Target, a helix-turn-helix domain-containing protein: MTKLLGRPVVPSVDDAELAAHASRVLSRTKRDGAELKVQVGKETLRLPKSVGDLLYRLLTEMGQGNAVTVIPIHAELTTQEAADYLNVSRPYLIRLLEQGRLPFNMVGTHRRVKFSDLTAYRSSDEEERKKVMEELAAQAQELGMGY

Starting design, a 94-residue minibinder: SELAKQRLKQIDLLLRLVGDDVDNPAIRAMREILNRLKRFAERMVREGPDSVSEAEKAEMMALINELGALFRANDPQYAPFAKDMKALFKRIAS

Binder helices 1 and 4 lay against a mostly helical stretch of the target, from Glu128 to Tyr147, with hydrophobic Val132, Met133 and Leu136 at its centre. An acidic binder loop reached a second patch around target Tyr92 and Arg95. All structures and binding changes were computed by prediction, and none was measured in the lab.

## Mutant 1

Binder glutamine 10, which rested against target Gln139, was changed to arginine, and lysine 83, which had no stable contact, to glycine. The pair was predicted to improve binding, and this mutant became the parent. Arg10 hydrogen-bonded to target Gln139 and the Leu136 backbone and packed against Leu136, while Gly83 made no stable contact. This comparison could not apportion the gain.

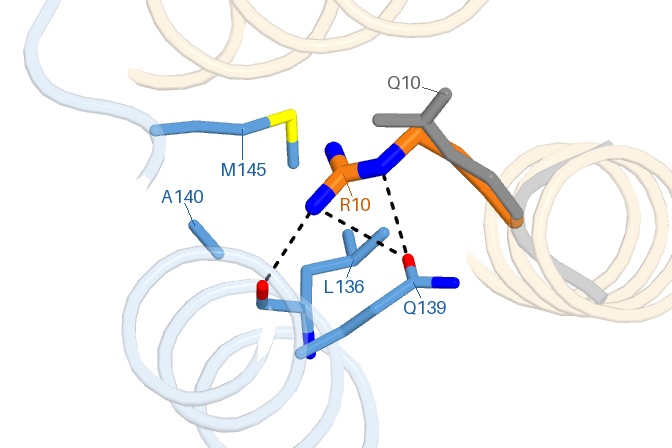
Glutamine 10 to arginine beside target Leu136, Gln139, Ala140 and Met145, with the old side chain gray, the new one orange and target residues blue. These views use one predicted model apiece and draw its polar contacts as dashes; the text goes by what most predictions agree on, which may be fewer bonds.

## Mutant 2

Binder leucine 13, lying against target Val132, Glu135 and Leu136, was changed to phenylalanine, and tyrosine 78, against target Met133, to serine. The predicted verdict was a large loss. The pose shifted, and although Phe13 kept the same partners, Ser78 only grazed target Arg129 and Met133. Reduced cover over Met133 or crowding at position 13 may have been responsible.

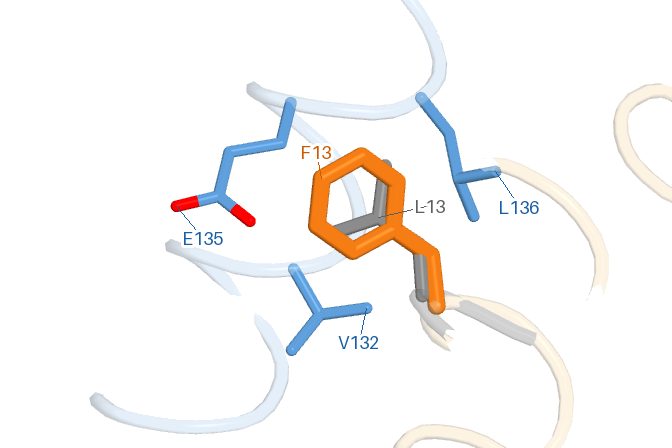
Leucine 13 to phenylalanine, with target Val132, Glu135 and Leu136.

## Mutant 3

Binder glutamine 6, which hydrogen-bonded to target Gln139 and packed against Leu143, was changed to histidine. The modelled interaction was preserved, and the parent was retained. His6 kept the packing and a backbone hydrogen bond to Gln139, suggesting that the lost side-chain bond mattered little.

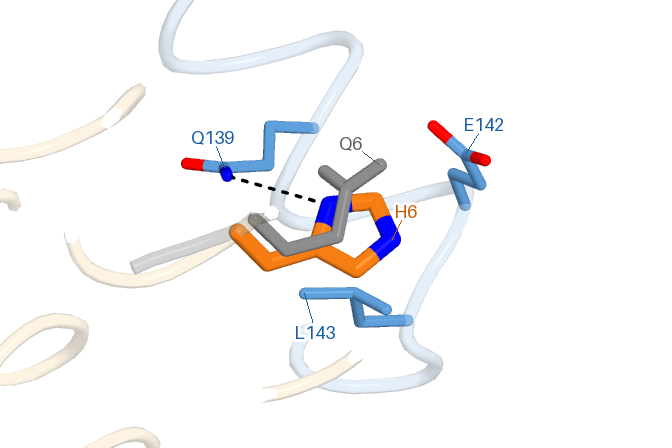
Glutamine 6 to histidine, with target Gln139, Glu142 and Leu143.

## Mutant 4

Binder lysine 9, which brushed target Gln139, was changed to methionine, and aspartate 20 to glutamate. Asp20 had packed and hydrogen-bonded with target Tyr92 and formed a salt bridge with Arg101. The mutant was classed as neutral in predicted affinity and was not kept. Met9 remained peripheral, while Glu20 exchanged the Tyr92 contacts for a backbone hydrogen bond with target Arg95. Its charge still paired with Arg101, which may have sufficed.

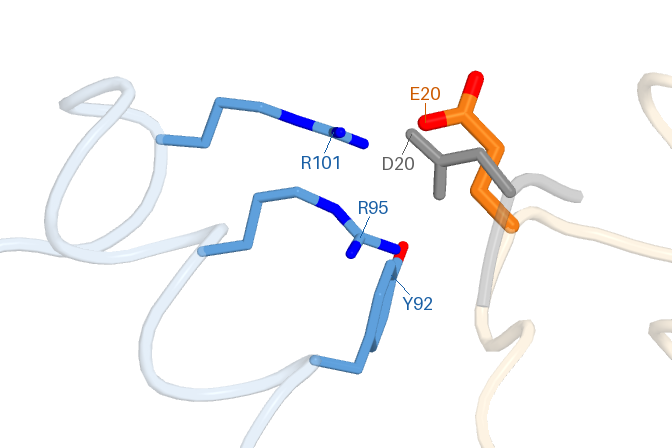
Aspartate 20 to glutamate, with target Tyr92, Arg95 and Arg101.

## Mutant 5

Binder arginine 10, hydrogen-bonded to target Leu136 and Gln139, was returned to glutamine. The mutant was expected to bind much as the parent did, and Arg10 was retained. Gln10 only skimmed target Leu136, Gln139 and Met145. Arginine's bonds thus appeared dispensable, and the earlier gain may have owed something to Gly83, although the contacts did not explain how.

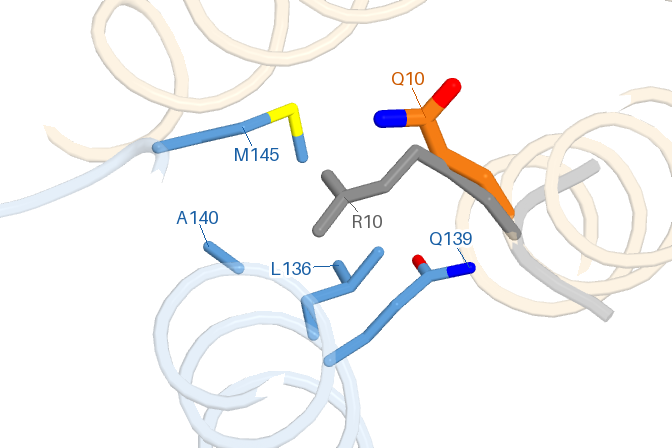
Arginine 10 to glutamine, with target Leu136, Gln139, Ala140 and Met145.

## Mutant 6

Binder alanine 87, in marginal contact with target Met145, was changed to aspartate. This made no appreciable difference to predicted binding, and the parent stood. Asp87 had no stable partner, so the charge was probably tolerated because it lay at the rim.

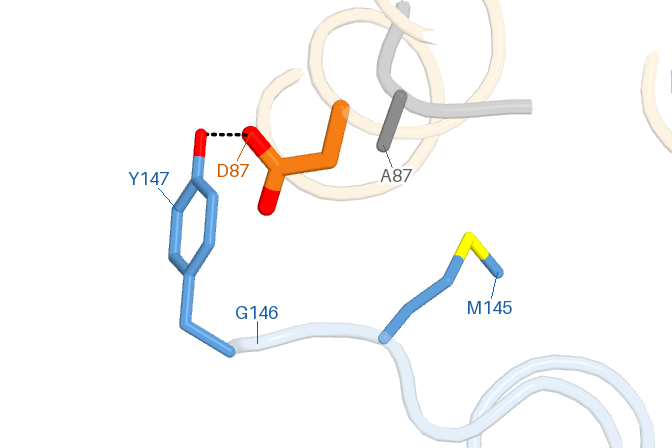
Alanine 87 to aspartate, with target Met145, Gly146 and Tyr147.

## Mutant 7

Binder leucine 17, packed against target Arg129, Val132 and Met133, was changed to valine, and phenylalanine 81, against target Met133 and Leu136, to tryptophan. The computed result was a loss. Val17 made a backbone hydrogen bond with Arg129 but packed only against Val132, while Trp81 added target Tyr147 to the existing partners. Valine may have been too short, or tryptophan too bulky, for this central patch.

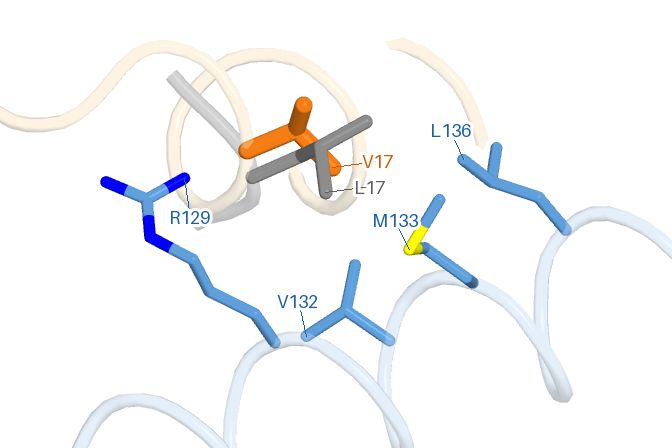
Leucine 17 to valine, with target Arg129, Val132, Met133 and Leu136.

## Mutant 8

Binder phenylalanine 81, covering target Met133 and Leu136, was changed to valine, and aspartate 84, at the fringe of target Ala140, Met145 and Tyr147, to isoleucine. The modelled interaction was weakened. Val81 reached only Met133, and Ile84 met Leu136. Binder Lys9 and Leu88 gained contacts, but Gln6 lost target Gln139 and Leu143. Two β-branched residues, which suit helices poorly, may have altered how helix 4 sat.

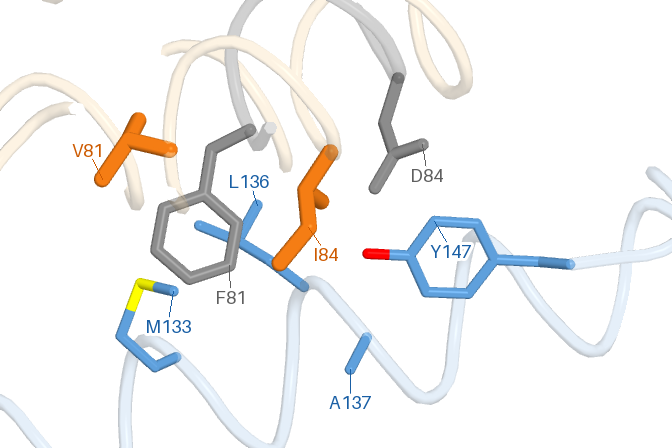
Aspartate 84 to isoleucine and phenylalanine 81 to valine, with target Met133, Leu136, Ala137 and Tyr147 and the old binder superposed on the new pose.

## Mutant 9

Binder arginine 10, bonded to target Leu136 and Gln139, was changed to leucine, and tyrosine 78, resting on target Met133, to asparagine. The prediction classed the mutant as strongly affinity-reducing. The pose moved, Leu10 scarcely reached Leu136, and Asn78 had no stable contact. As in mutant 2, a small polar residue at 78 accompanied a large loss, implicating the tyrosine ring without isolating it.

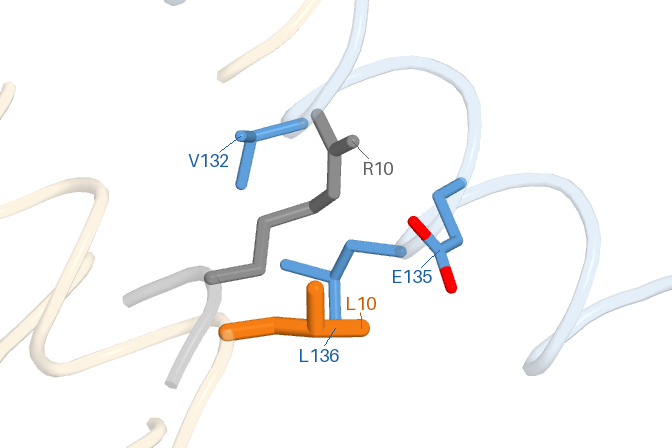
Arginine 10 to leucine, with target Val132, Glu135 and Leu136 and the old binder superposed on the new pose.

## Mutant 10

Binder arginine 10, again starting from its bonds to target Leu136 and Gln139, was changed to aspartate. The mutant was expected to bind far less avidly than the parent. No reliable pose was obtained. Since neutral glutamine was tolerated, the likely problem was a short, negative side chain beside hydrophobic Leu136 on an acidic target helix.

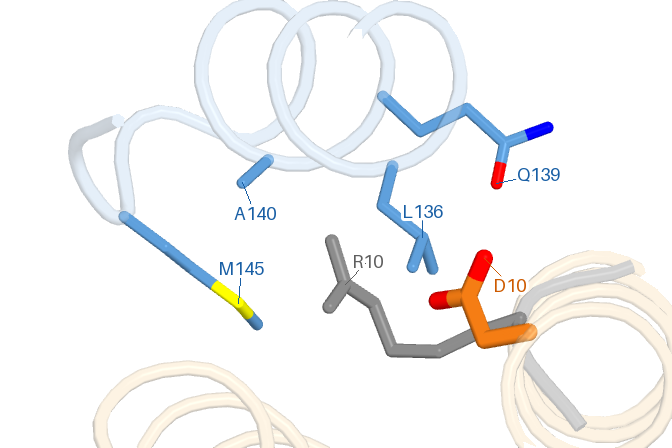
Arginine 10 to aspartate, with target Leu136, Gln139, Ala140 and Met145.

## Mutant 11

Binder glutamine 6, in contact with target Gln139 and Leu143, was changed to serine. Predicted binding was essentially unchanged, and the parent was kept. Ser6 retained only the backbone hydrogen bond to Gln139, again suggesting that the glutamine side chain contributed little.

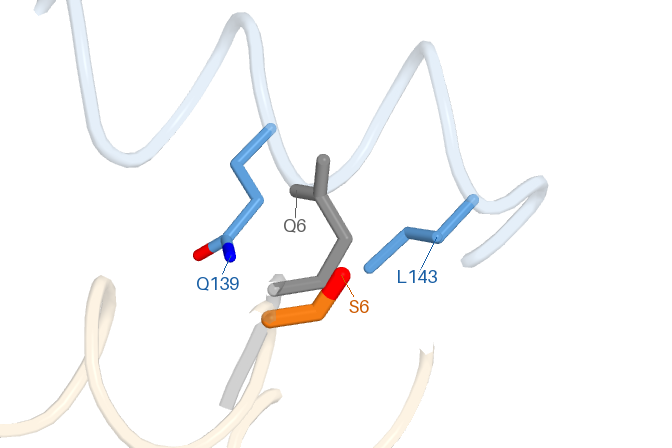
Glutamine 6 to serine, with target Gln139 and Leu143.

## Mutant 12

Binder aspartate 23, a loop residue that packed against target Pro91 and formed a salt bridge with Arg95, was changed to glutamate. The predicted verdict was a gain, and this mutant became the parent. Glu23 kept both contacts. Its extra methylene may have let the carboxylate meet Arg95 with less strain.

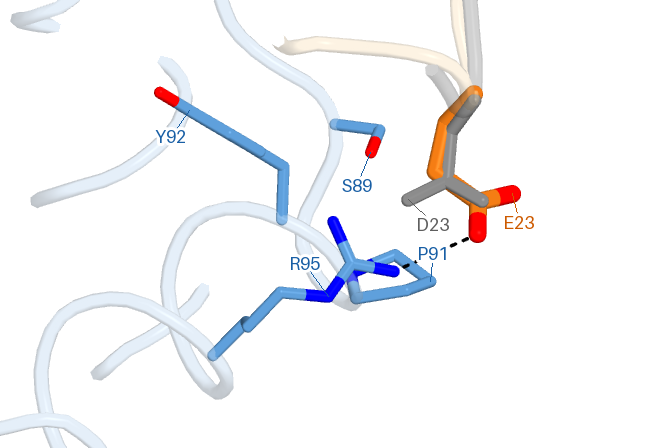
Aspartate 23 to glutamate, with target Ser89, Pro91, Tyr92 and Arg95.

## Mutant 13

Binder aspartate 84, in slight contact with target Ala140 and Met145, was changed to proline. The modelled interaction was greatly weakened, and no pose could be assigned with confidence. Proline cannot donate a backbone hydrogen bond and probably disrupted helix 4, which carried several interface residues.

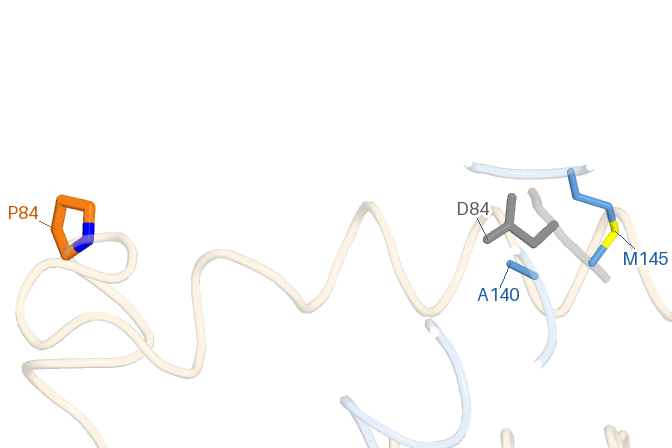
Aspartate 84 to proline, with target Ala140 and Met145 and the mutant superposed on the parent's pose.

## Mutant 14

Binder valine 22, a loop residue without a stable contact, was changed to threonine, and phenylalanine 81, against target Met133 and Leu136, to leucine. The mutant was classed as affinity-enhancing in the prediction and became the parent. Leu81 kept both partners, Thr22 brushed target Arg95, and binder Arg10 gained packing against target Gln139. Leucine may have fitted the patch more comfortably, but the mutations were not tested separately.

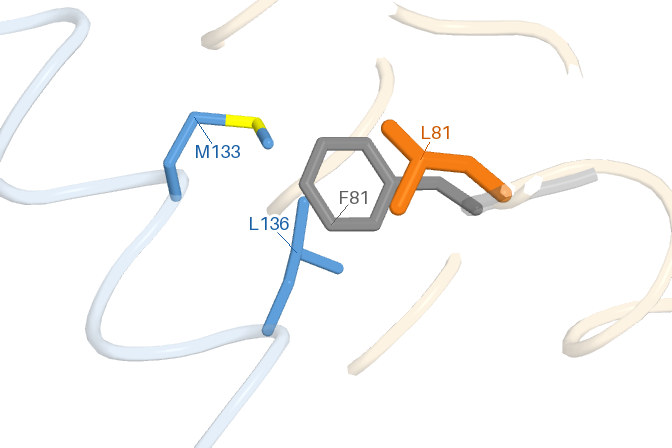
Phenylalanine 81 to leucine, with target Met133 and Leu136.

## Mutant 15

Binder aspartate 21, against target Tyr92, was changed to glutamate, and arginine 91, hydrogen-bonded to the target Leu143 backbone, also to glutamate. The mutant was expected to bind about as well as the parent, which was retained. Glu21 added packing with target Val88 and a hydrogen bond to the Ser89 backbone, while Glu91 lost contact. The effects may have cancelled, or both may have been small.

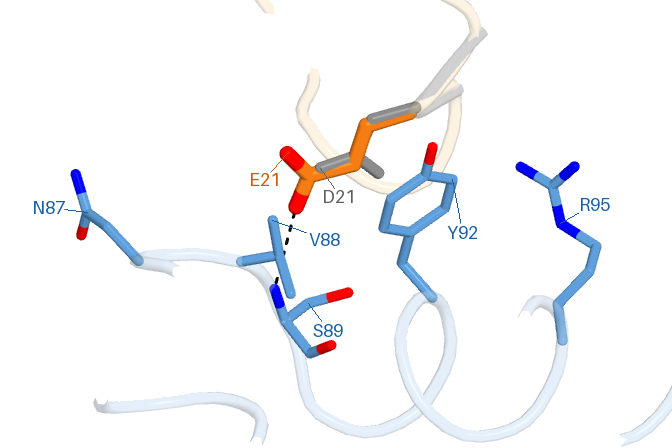
Aspartate 21 to glutamate, with target Asn87, Val88, Ser89, Tyr92 and Arg95.

## Mutant 16

Binder glutamine 6, against target Gln139 and Leu143, was changed to isoleucine, and leucine 88, against target Met145, to arginine. The pair made predicted binding far worse. The binder adopted a different pose, with Ile6 only grazing Gln139 and Arg88 lacking a stable partner. Because position 6 had accepted histidine and serine, placing a charge at hydrophobic position 88 was the likelier cause, though isoleucine was not excluded.

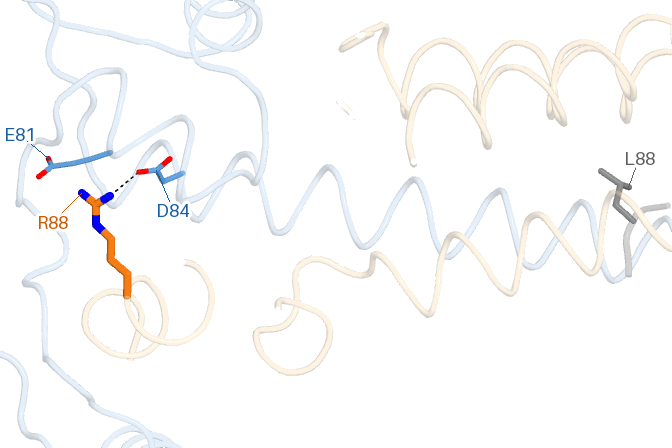
Leucine 88 to arginine, with target Glu81 and Asp84 and the old binder superposed on the new pose.

## Mutant 17

Binder glutamate 23, which packed against target Pro91 and Tyr92 and paired with Arg95, was changed to glutamine, and aspartate 84, skimming target Ala140 and Met145, to valine. The computed result was a large loss. Gln23 lay against target Ser89 and Pro91 without a salt bridge, and Val84 just reached target Leu136. Binder Asp21 gained hydrogen bonds to Ser89, but Asp20 lost its bridge to target Arg101. Weaker charge pairing was a plausible cause, as was β-branching in helix 4.

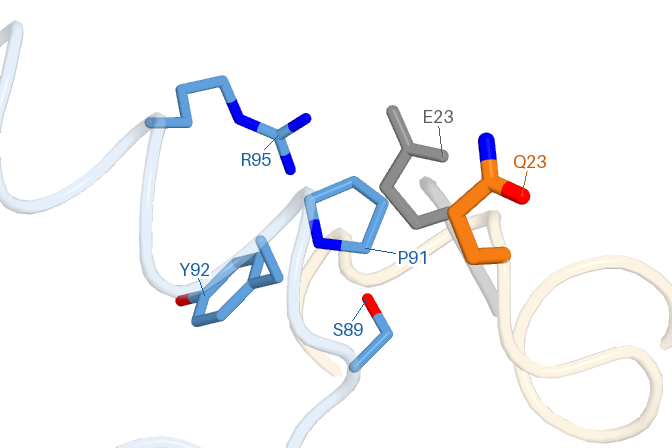
Glutamate 23 to glutamine, with target Ser89, Pro91, Tyr92 and Arg95.

## Final design and site preferences

The best design was mutant 14: SELAKQRLKRIDLLLRLVGDDTENPAIRAMREILNRLKRFAERMVREGPDSVSEAEKAEMMALINELGALFRANDPQYAPLAGDMKALFKRIAS

It carried Arg10, Thr22, Glu23, Leu81 and Gly83, had a confidently modelled interface, and was predicted to bind far better than the starting design.

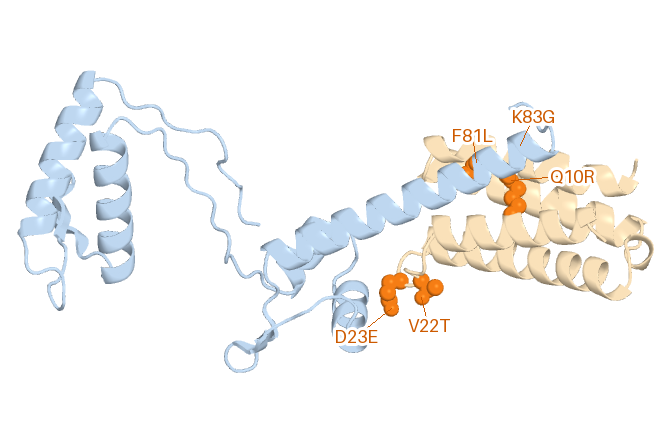
The whole final complex, with the target pale blue, the binder pale orange and side chains that differ from the start as orange spheres.

The predictions favored hydrophobic cover over target Val132, Met133 and Leu136, supplied by binder leucines 13, 14, 17 and 81 and Tyr78, with Leu88 against target Met145. Around this core, binder Arg16 paired with target Glu128 and Glu135, and acidic loop residues 20 and 23 with target Arg101 and Arg95. Glutamate in place of aspartate at 23 was the only gain from a single mutation. Binder position 10 accepted arginine or glutamine, and rim positions 6, 9, 87 and 91 tolerated some variation.

The predictions most clearly disfavored aspartate at binder position 10 and proline at 84. Paired mutations also argued, less certainly, against small polar residues at 78, phenylalanine at 13, valine at 17, valine or tryptophan at 81, β-branched residues at 84, arginine at 88 and removal of the charge at 23.